Shaping a nanobody against an archaeal RNHCP domain-containing protein

The target, an RNHCP domain-containing protein from Archaea: MSEDEPVPYEVESRVSPPPAHCPHCNSLLPDDLGILECVTCSAQVKVEHFPTREAWMKEKVTCPSCNHVLVAGVDTRPADIRCSKCKHEFTLSKKIIKVEIECPACDRSLRITQRPGERKLRCPACMEIFKISF

The starting binder, a nanobody: QVQLVESGGGLVQAGGTLKLSCAASGSITRINYMAWYRQAPGKQRELVASIWFDDGTKYADSVKGRFTISKDNAENTLYLRMNSLKPEDTAVYYCKALITTRGRARVYWGQGTQVTVSS

Folding the sequences together gives this model.
Amino acid sequence: MSEDEPVPYEVESRVSPPPAHCPHCNSLLPDDLGILECVTCSAQVKVEHFPTREAWMKEKVTCPSCNHVLVAGVDTRPADIRCSKCKHEFTLSKKIIKVEIECPACDRSLRITQRPGERKLRCPACMEIFKISF
Amino acid sequence: QVQLVESGGGLVQAGGTLKLSCAASGSITRINYMAWYRQAPGKQRELVASIWFDDGTKYADSVKGRFTISKDNAENTLYLRMNSLKPEDTAVYYCKALITTRGRARVYWGQGTQVTVSS
């Protein structure tokens, strides 16, 4: 067993593409660009957004090891980044998107991570269990 | 903008039957949940019946065996078939839905439809 391997560092990107929906079933597509697979119906859908690719290329990122500010220089996420100053490697991960949804039983607002597919949730206020799909 | 519109209410004799409809319109990605609520004068609004996207249903005890909830996914329409109506069923009936639009899920209410059951 190797117990000496360093734990990789992760830095969350501040840029995400606009949400996109499958033209076949209208379900939320993965939060990405390129040729995507719909989680619900398995259709392949090409999604492009040039302003997002530009923003990813130019994104400034602080190295978590040495605090040097880098330009990512990569138009995809996640991206593997090597700091030009200290040579440390870290992952520039996709932005986590939070959205507000309302409990169907008590109408309280909940804030959850937006992701494709069905979610089963428990309302923390009234304890109602319900399903949601984007 | 999402809108819910109820119809089918009216005056009926005790023992009679009514069918309520609720049509959802607007930019709808998914209807996750729909329900009928009712409110009699001076009382709190109460759940009558609900149906989930996977066709799971719930009914209030006071309507079990008499009322049936159903939906038409192609028409985005919710139904409530009410049999063996009693004067105690007299109320304004409201449609409620949890609807996803562009990655957000919000609760919507209709304007209500009056059901009056005479003795």

The binder meets two target strands, around E102 and I132. The site mixes nonpolar target residues (I101, P104, F130, I132, F134) with charged ones (E102, D107, K131). The binder's CDR3 runs alongside target E102, CDR1 reaches target N26, S27 and S133, and CDR2 approaches target K131. Residues are numbered sequentially along each chain, without an antibody scheme.

All structures and binding effects described here are computed predictions, not laboratory measurements. Each candidate is made from, and compared with, the best design so far, called the parent.

The first candidate carries R104T in CDR3, where the arginine only grazes target E100. This mutation yields a binder predicted to be tighter, and becomes the parent. The threonine hydrogen-bonds to the backbone of target E100. Binder L98 also gains contact with target I132, and binder G103 a backbone hydrogen bond to target Q114, while binder R30 loses its bond to target S27. A short polar side chain probably suits this strand edge better than a long, flexible one.

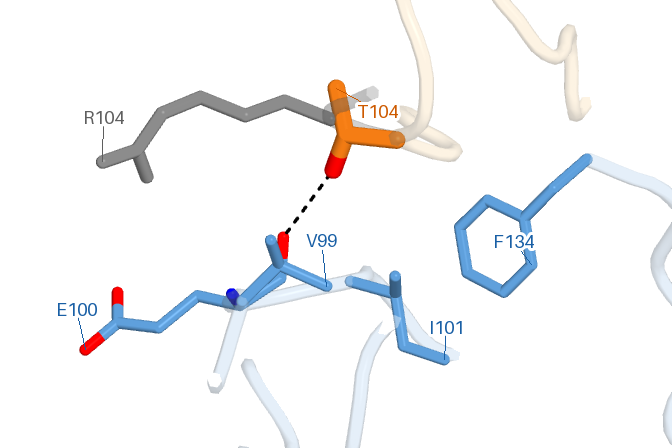
R104T beside target V99, E100, I101 and F134, with the old side chain gray, the new one orange and target residues blue. Here and below, any dashes link polar atoms that lie close in one sampled model; the discussion ignores those that don't recur across predictions.

D55G removes a CDR2 aspartate that has no lasting contact with the target. Here the mutation raises predicted binding, and it joins R104T in the parent. The glycine makes no steady contact either, though binder R106 gains a salt bridge to target E102. Local contacts do not explain the gain; glycine may let the loop turn more easily.

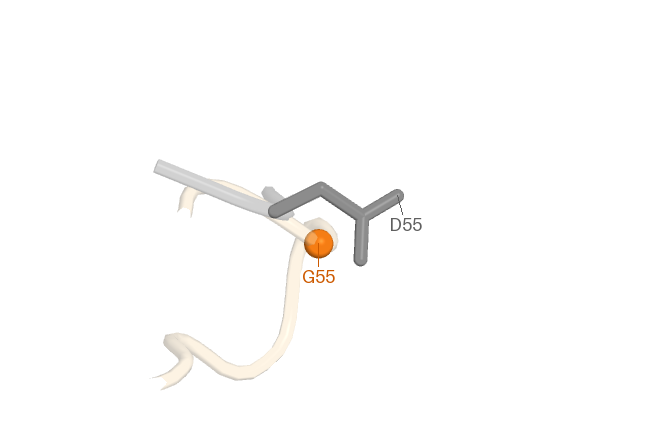
D55G, with no target residue near enough to be drawn.

R30F replaces a CDR1 arginine that forms a salt bridge with target E118 and rests against target S133. Swap in R30F and the modelled binder ends up weaker, so the parent stays. The ring lies against target S133 and F134 but cannot pair with E118, and binder R106 loses its bridge to target E102. In this setting, the added packing apparently fails to repay the lost charge pairs.

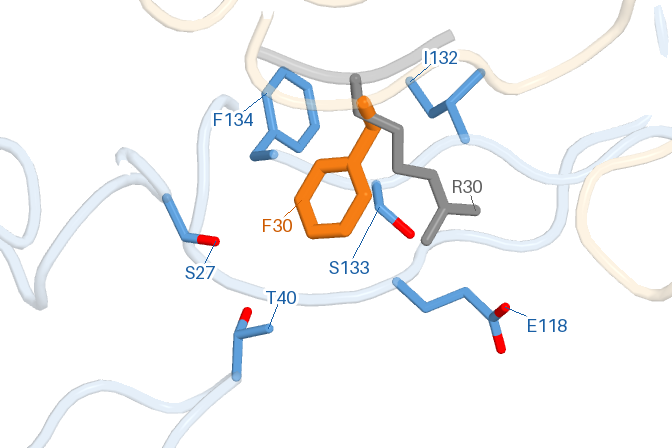
R30F among target S27, T40, E118, I132, S133 and F134.

R106T changes the CDR3 arginine that both leans on target E102 and pairs with its charge. The predicted consequence for complex formation is a loss. Threonine still touches E102, and binder I28 gains a backbone hydrogen bond to target N26, but the salt bridge is gone, which is the likely cost.

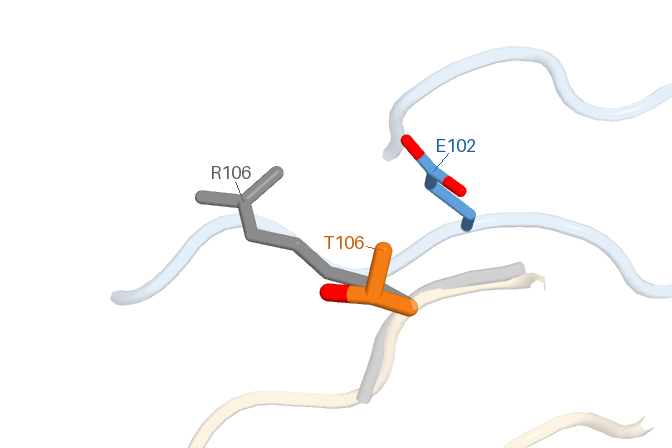
R106T next to target E102.

T29I/R30E/N32H/D54H alters CDR1 and CDR2 together. In the parent, T29 touches target S27, R30 engages target E118 and S133, and D54 brushes target K131. N32 sits against target I132 and hydrogen-bonds to the backbone of target S133. The binder bearing these mutations is predicted to engage the target far less tightly, with no reliable placement. Putting a glutamate near target E118 could cause repulsion, but no single mutation can be blamed.

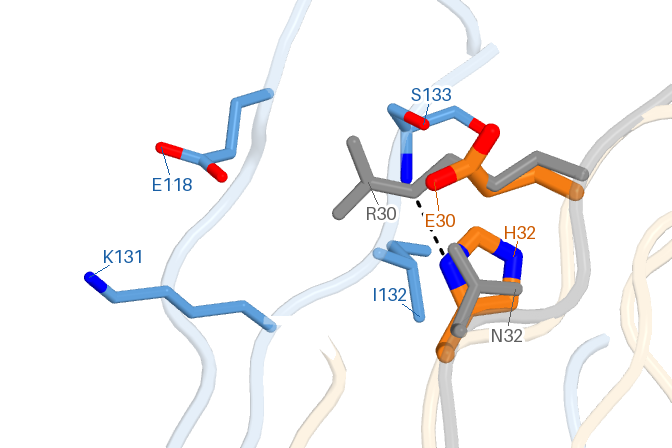
N32H and R30E with target E118, K131, I132 and S133.

V107N concerns a CDR3 valine that contacts target E102 and D107 and hydrogen-bonds to E102 through its backbone. It yields a binder predicted to be about equivalent to the parent, which is retained. Asparagine keeps the backbone bond and adds hydrogen bonds to target D107 and the backbone of target C103. However, binder L98 and A105 slip off target I132, and binder W109 loses its bond to target D107. Gains and losses seem to cancel.

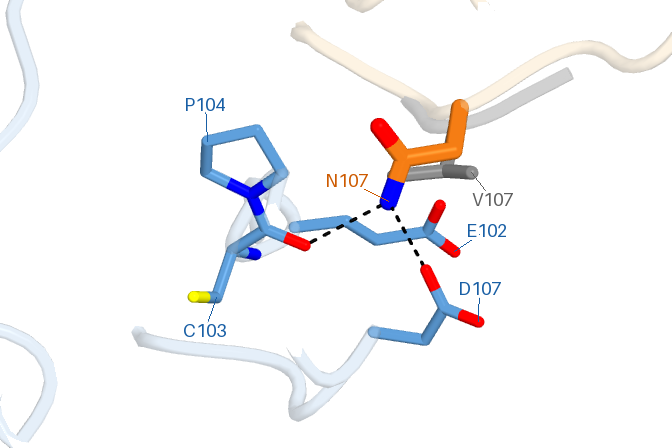
V107N beside target E102, C103, P104 and D107.

G103R adds a long side chain in CDR3, where the glycine backbone hydrogen-bonds to target Q114. Here the mutation lowers predicted binding. Arginine keeps that bond and lies against target P19 and Q114, while binder R30 loses its bridge to target E118. The loop may prefer glycine's flexibility; extra contact alone does not ensure a better design.

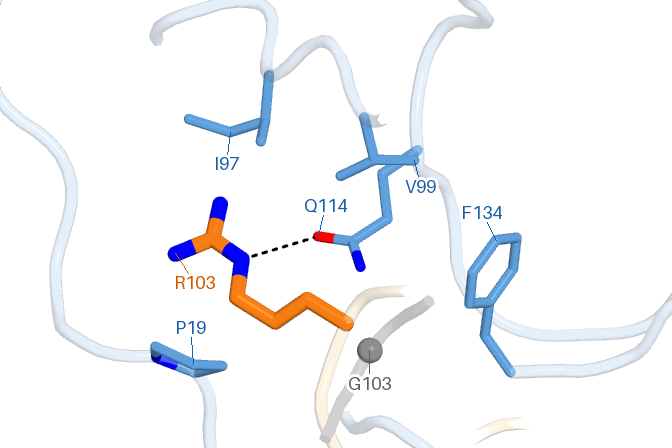
G103R near target P19, I97, V99, Q114 and F134.

L98T/G103D/A105V/R106K reworks CDR3. The parent's L98 nestles against target P104, F130 and I132, G103 bonds to target Q114, and R106 pairs with target E102. A105 touches target I101 and I132 and bonds backbone to backbone with E102. Swap in this set and the binder is expected to end up much weaker. No dependable complex emerges. Lost nonpolar surface at binder position 98 and crowding at 105 are plausible causes, though neither is tested alone.

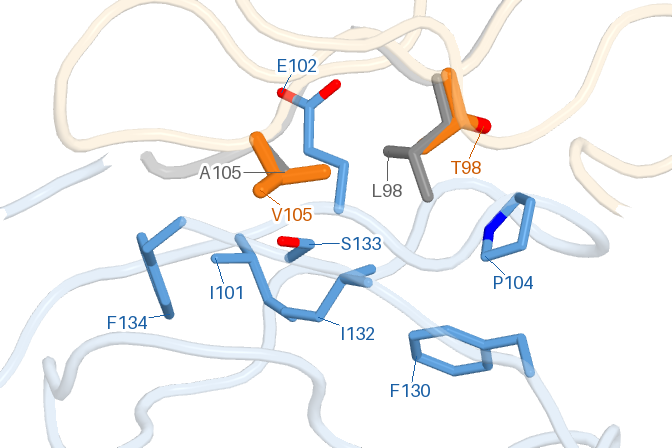
A105V and L98T with target I101, E102, P104, F130, I132, S133 and F134.

T29Y/R30N/K96L/R106K changes T29, which touches target S27, and the binder's R30, K96 and R106, which form salt bridges with target E118, D107 and E102 respectively. K96 also touches target P104 and hydrogen-bonds to its backbone. For complex formation, the computed result is a large loss. The tyrosine reaches target H21 and N26, but the asparagine and leucine make only glancing contact, and the new lysine touches target E102 without bridging. Losing these charge pairs together probably matters, although their shares cannot be separated.

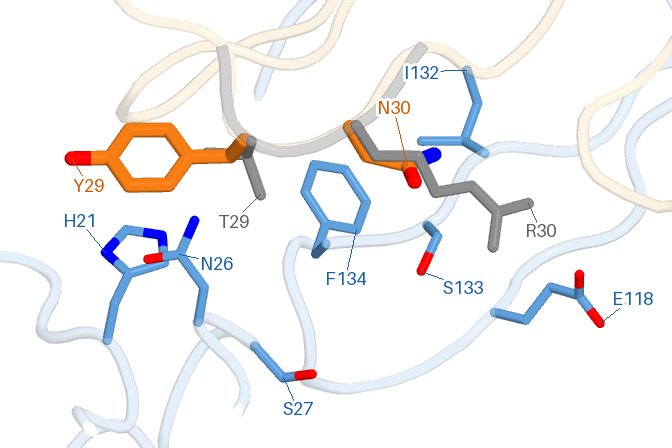
T29Y and R30N near target H21, N26, S27, E118, I132, S133 and F134.

Y33P replaces the CDR1 tyrosine that rests on target P104. The binder bearing it is predicted to hold the target much less tightly than the parent does. Proline still touches P104, but binder N32 loses its hold on target I132 and S133, and binder R30 no longer packs against S133. Proline restricts the backbone and lacks an amide hydrogen, so it likely distorts the neighbouring loop.

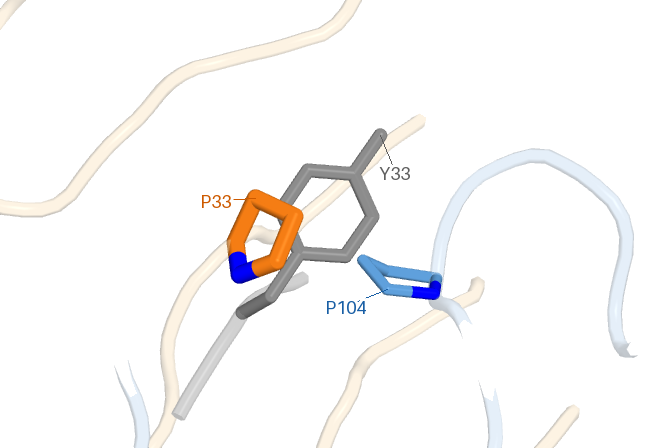
Y33P against target P104.

D54R reverses the charge of a CDR2 aspartate in light contact with target K131. It yields a far looser binder in the prediction, with no trustworthy bound arrangement. A long, positive side chain facing a lysine suggests repulsion or crowding. Even a marginal contact can restrict what a position accepts.

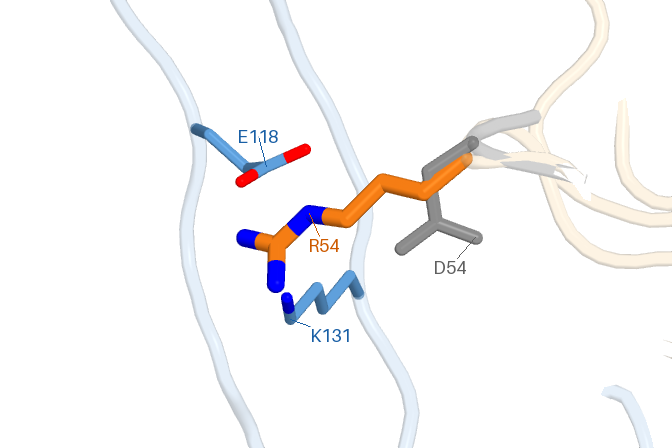
D54R overlaid on the parent's pose, with target E118 and K131.

N32W puts a large ring where the binder's asparagine meets target I132 and bonds to the backbone of target S133. Here predicted binding falls sharply, and the binder cannot be placed with confidence. Tryptophan probably neither fits this space nor reproduces the amide's hydrogen bond.

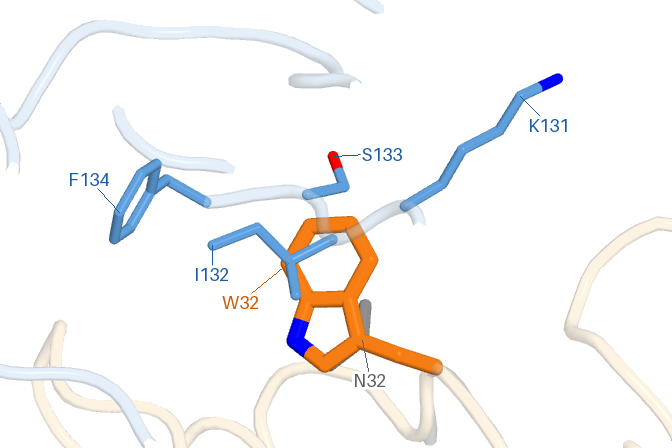
N32W overlaid on the parent's pose, with target K131, I132, S133 and F134.

V107K introduces a positive charge where the binder's valine contacts target E102 and D107. Swap it in and the modelled binder becomes far weaker. Lysine hydrogen-bonds to the backbones of target C103 and C106, yet forms no salt bridge. Meanwhile binder K96 loses its bridge to target D107, binder R30 its bridge to target E118, and binder L98 its contact with target I132. Unlike the compact asparagine, lysine may intrude on the pairing that K96 already provides.

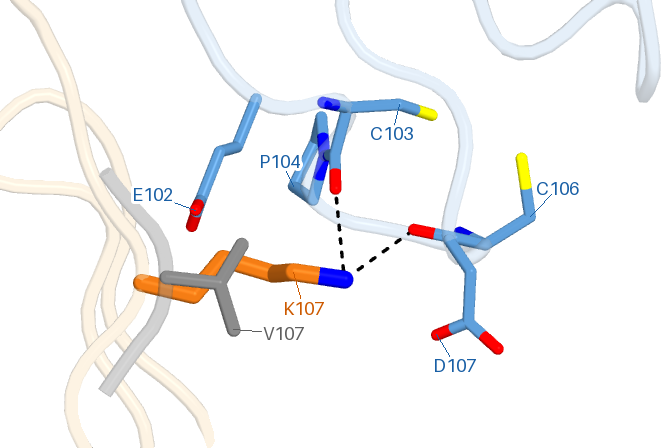
V107K among target E102, C103, P104, C106 and D107.

N32A trims the binder asparagine that engages target I132 and S133. The predicted effect on complex formation is a large loss. Alanine merely skims target K131, and binder L98 loses contact with target F130 and I132. Since both a larger and a smaller residue fare badly, asparagine's particular size and hydrogen bonding appear to matter.

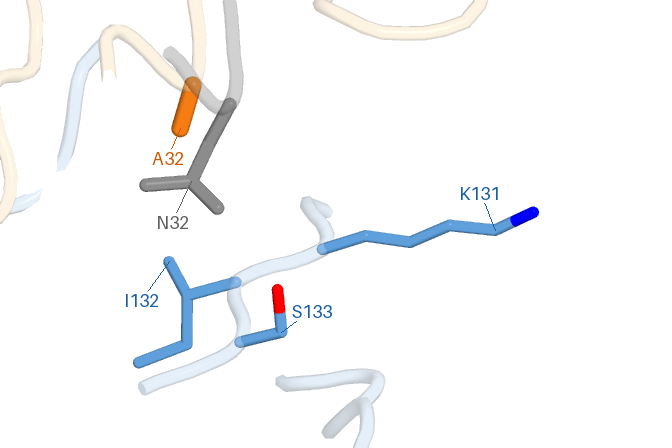
N32A beside target K131, I132 and S133.

R30F/W52F/F53I/V107N spans all three CDRs. In the parent, R30 engages target E118 and S133, W52 covers target P104 and F130, F53 has no persistent contact, and V107 meets target E102 and D107. The binder bearing this set is predicted to engage the target more tightly, and becomes the parent. Binder F30 now spreads across target S27, T40, S133 and F134. Binder F52 keeps target F130, I53 reaches target K131, and N107 bonds to target C103 and D107. Binder K58 also gains a salt bridge to target E128, although binder L98 and A105 leave target I132.

Alone, R30F lowers predicted binding and V107N is about neutral. The CDR2 mutations may help directly or let the others settle differently, but they are never tested separately, so the credit belongs to the combination.

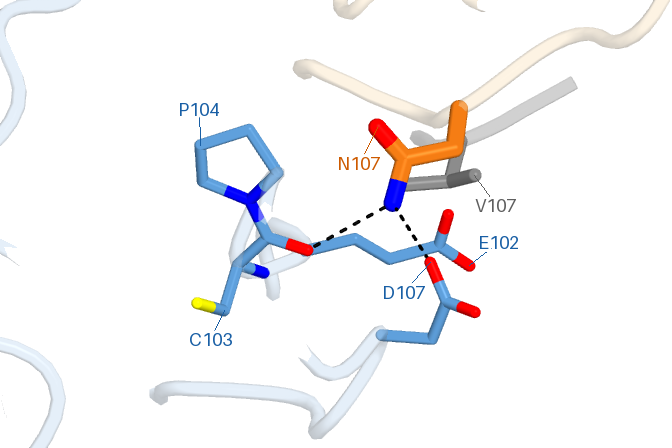
V107N, as part of this set, with target E102, C103, P104 and D107.

F30W/N32S/D54Q/T104F changes the binder's F30, with its broad contact around target S133, and N32, which holds target I132 and S133. It also replaces D54, now bridged to target K131, and T104, bonded to the backbone of target E100. The set yields a binder predicted to be far looser. Tryptophan touches only target I132 and S133, serine bonds to the backbone of target K131, glutamine meets K131 without a salt bridge, and the new phenylalanine scarcely reaches the target. Any of these shifts could contribute.

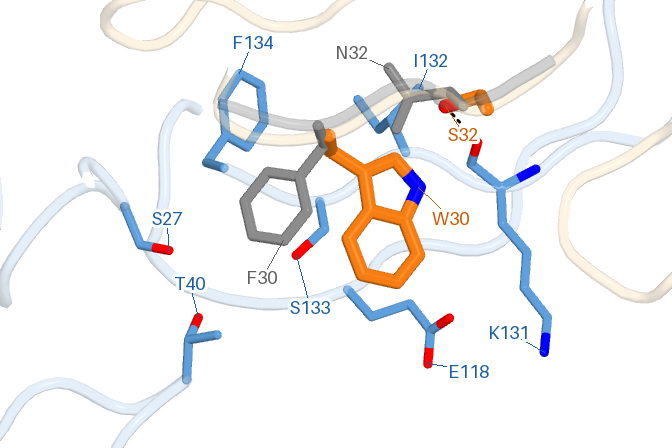
F30W and N32S with target S27, T40, E118, K131, I132, S133 and F134.

F30Q exchanges the binder ring lying across target S27, T40, S133 and F134 for a polar amide. Here the mutation reduces predicted binding. Glutamine retains only S133, and binder T29 loses its packing against target S27. It seems to offer neither phenylalanine's broad surface nor arginine's charge pairing.

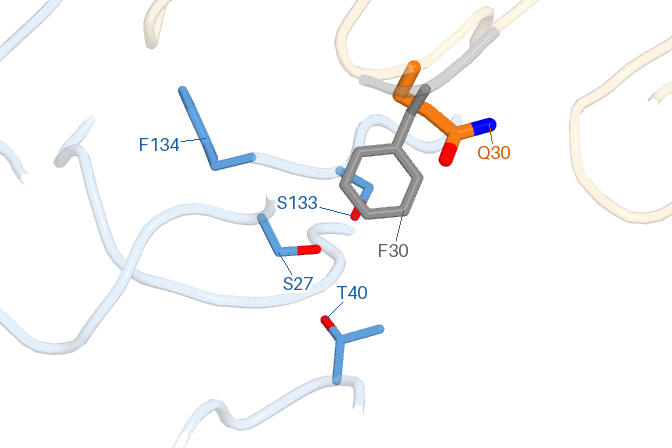
F30Q near target S27, T40, S133 and F134.

The best design carries R30F/W52F/F53I/D55G/R104T/V107N. It has a confidently modelled interface and is predicted to bind far better than the starting nanobody.

Its sequence: QVQLVESGGGLVQAGGTLKLSCAASGSITFINYMAWYRQAPGKQRELVASIFIDGGTKYADSVKGRFTISKDNAENTLYLRMNSLKPEDTAVYYCKALITTRGTARNYWGQGTQVTVSS

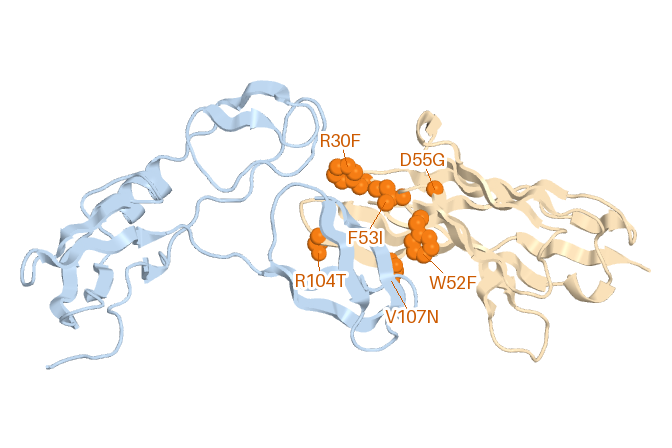
The whole final complex, with the target pale blue, the binder pale orange and side chains that differ from the start as orange spheres.

For this target, the predictions favor a CDR3 that hydrogen-bonds along the strand from target E100 to C103. Useful binder residues here are glycine at 103, a short polar threonine at 104, and a compact valine or asparagine at 107. The best design keeps binder A105 against target I101 and sets binder Y33, F52 and L98 over the nonpolar patch at target P104 and F130.

On the other strand, the predictions strongly favor binder N32 against target I132 and S133. Binder position 30 does best with arginine reaching target E118 or, alongside the accompanying mutations, phenylalanine covering target S133 and F134. Glycine is preferred to aspartate at binder 55. Charges are best kept complementary, with binder K96 facing target D107, binder R106 facing target E102, binder D54 facing target K131, and binder K58 facing target E128.

The predictions argue against resizing binder N32, placing proline at 33, shortening R106 to threonine, or putting long positive side chains at binder positions 54, 103 and 107.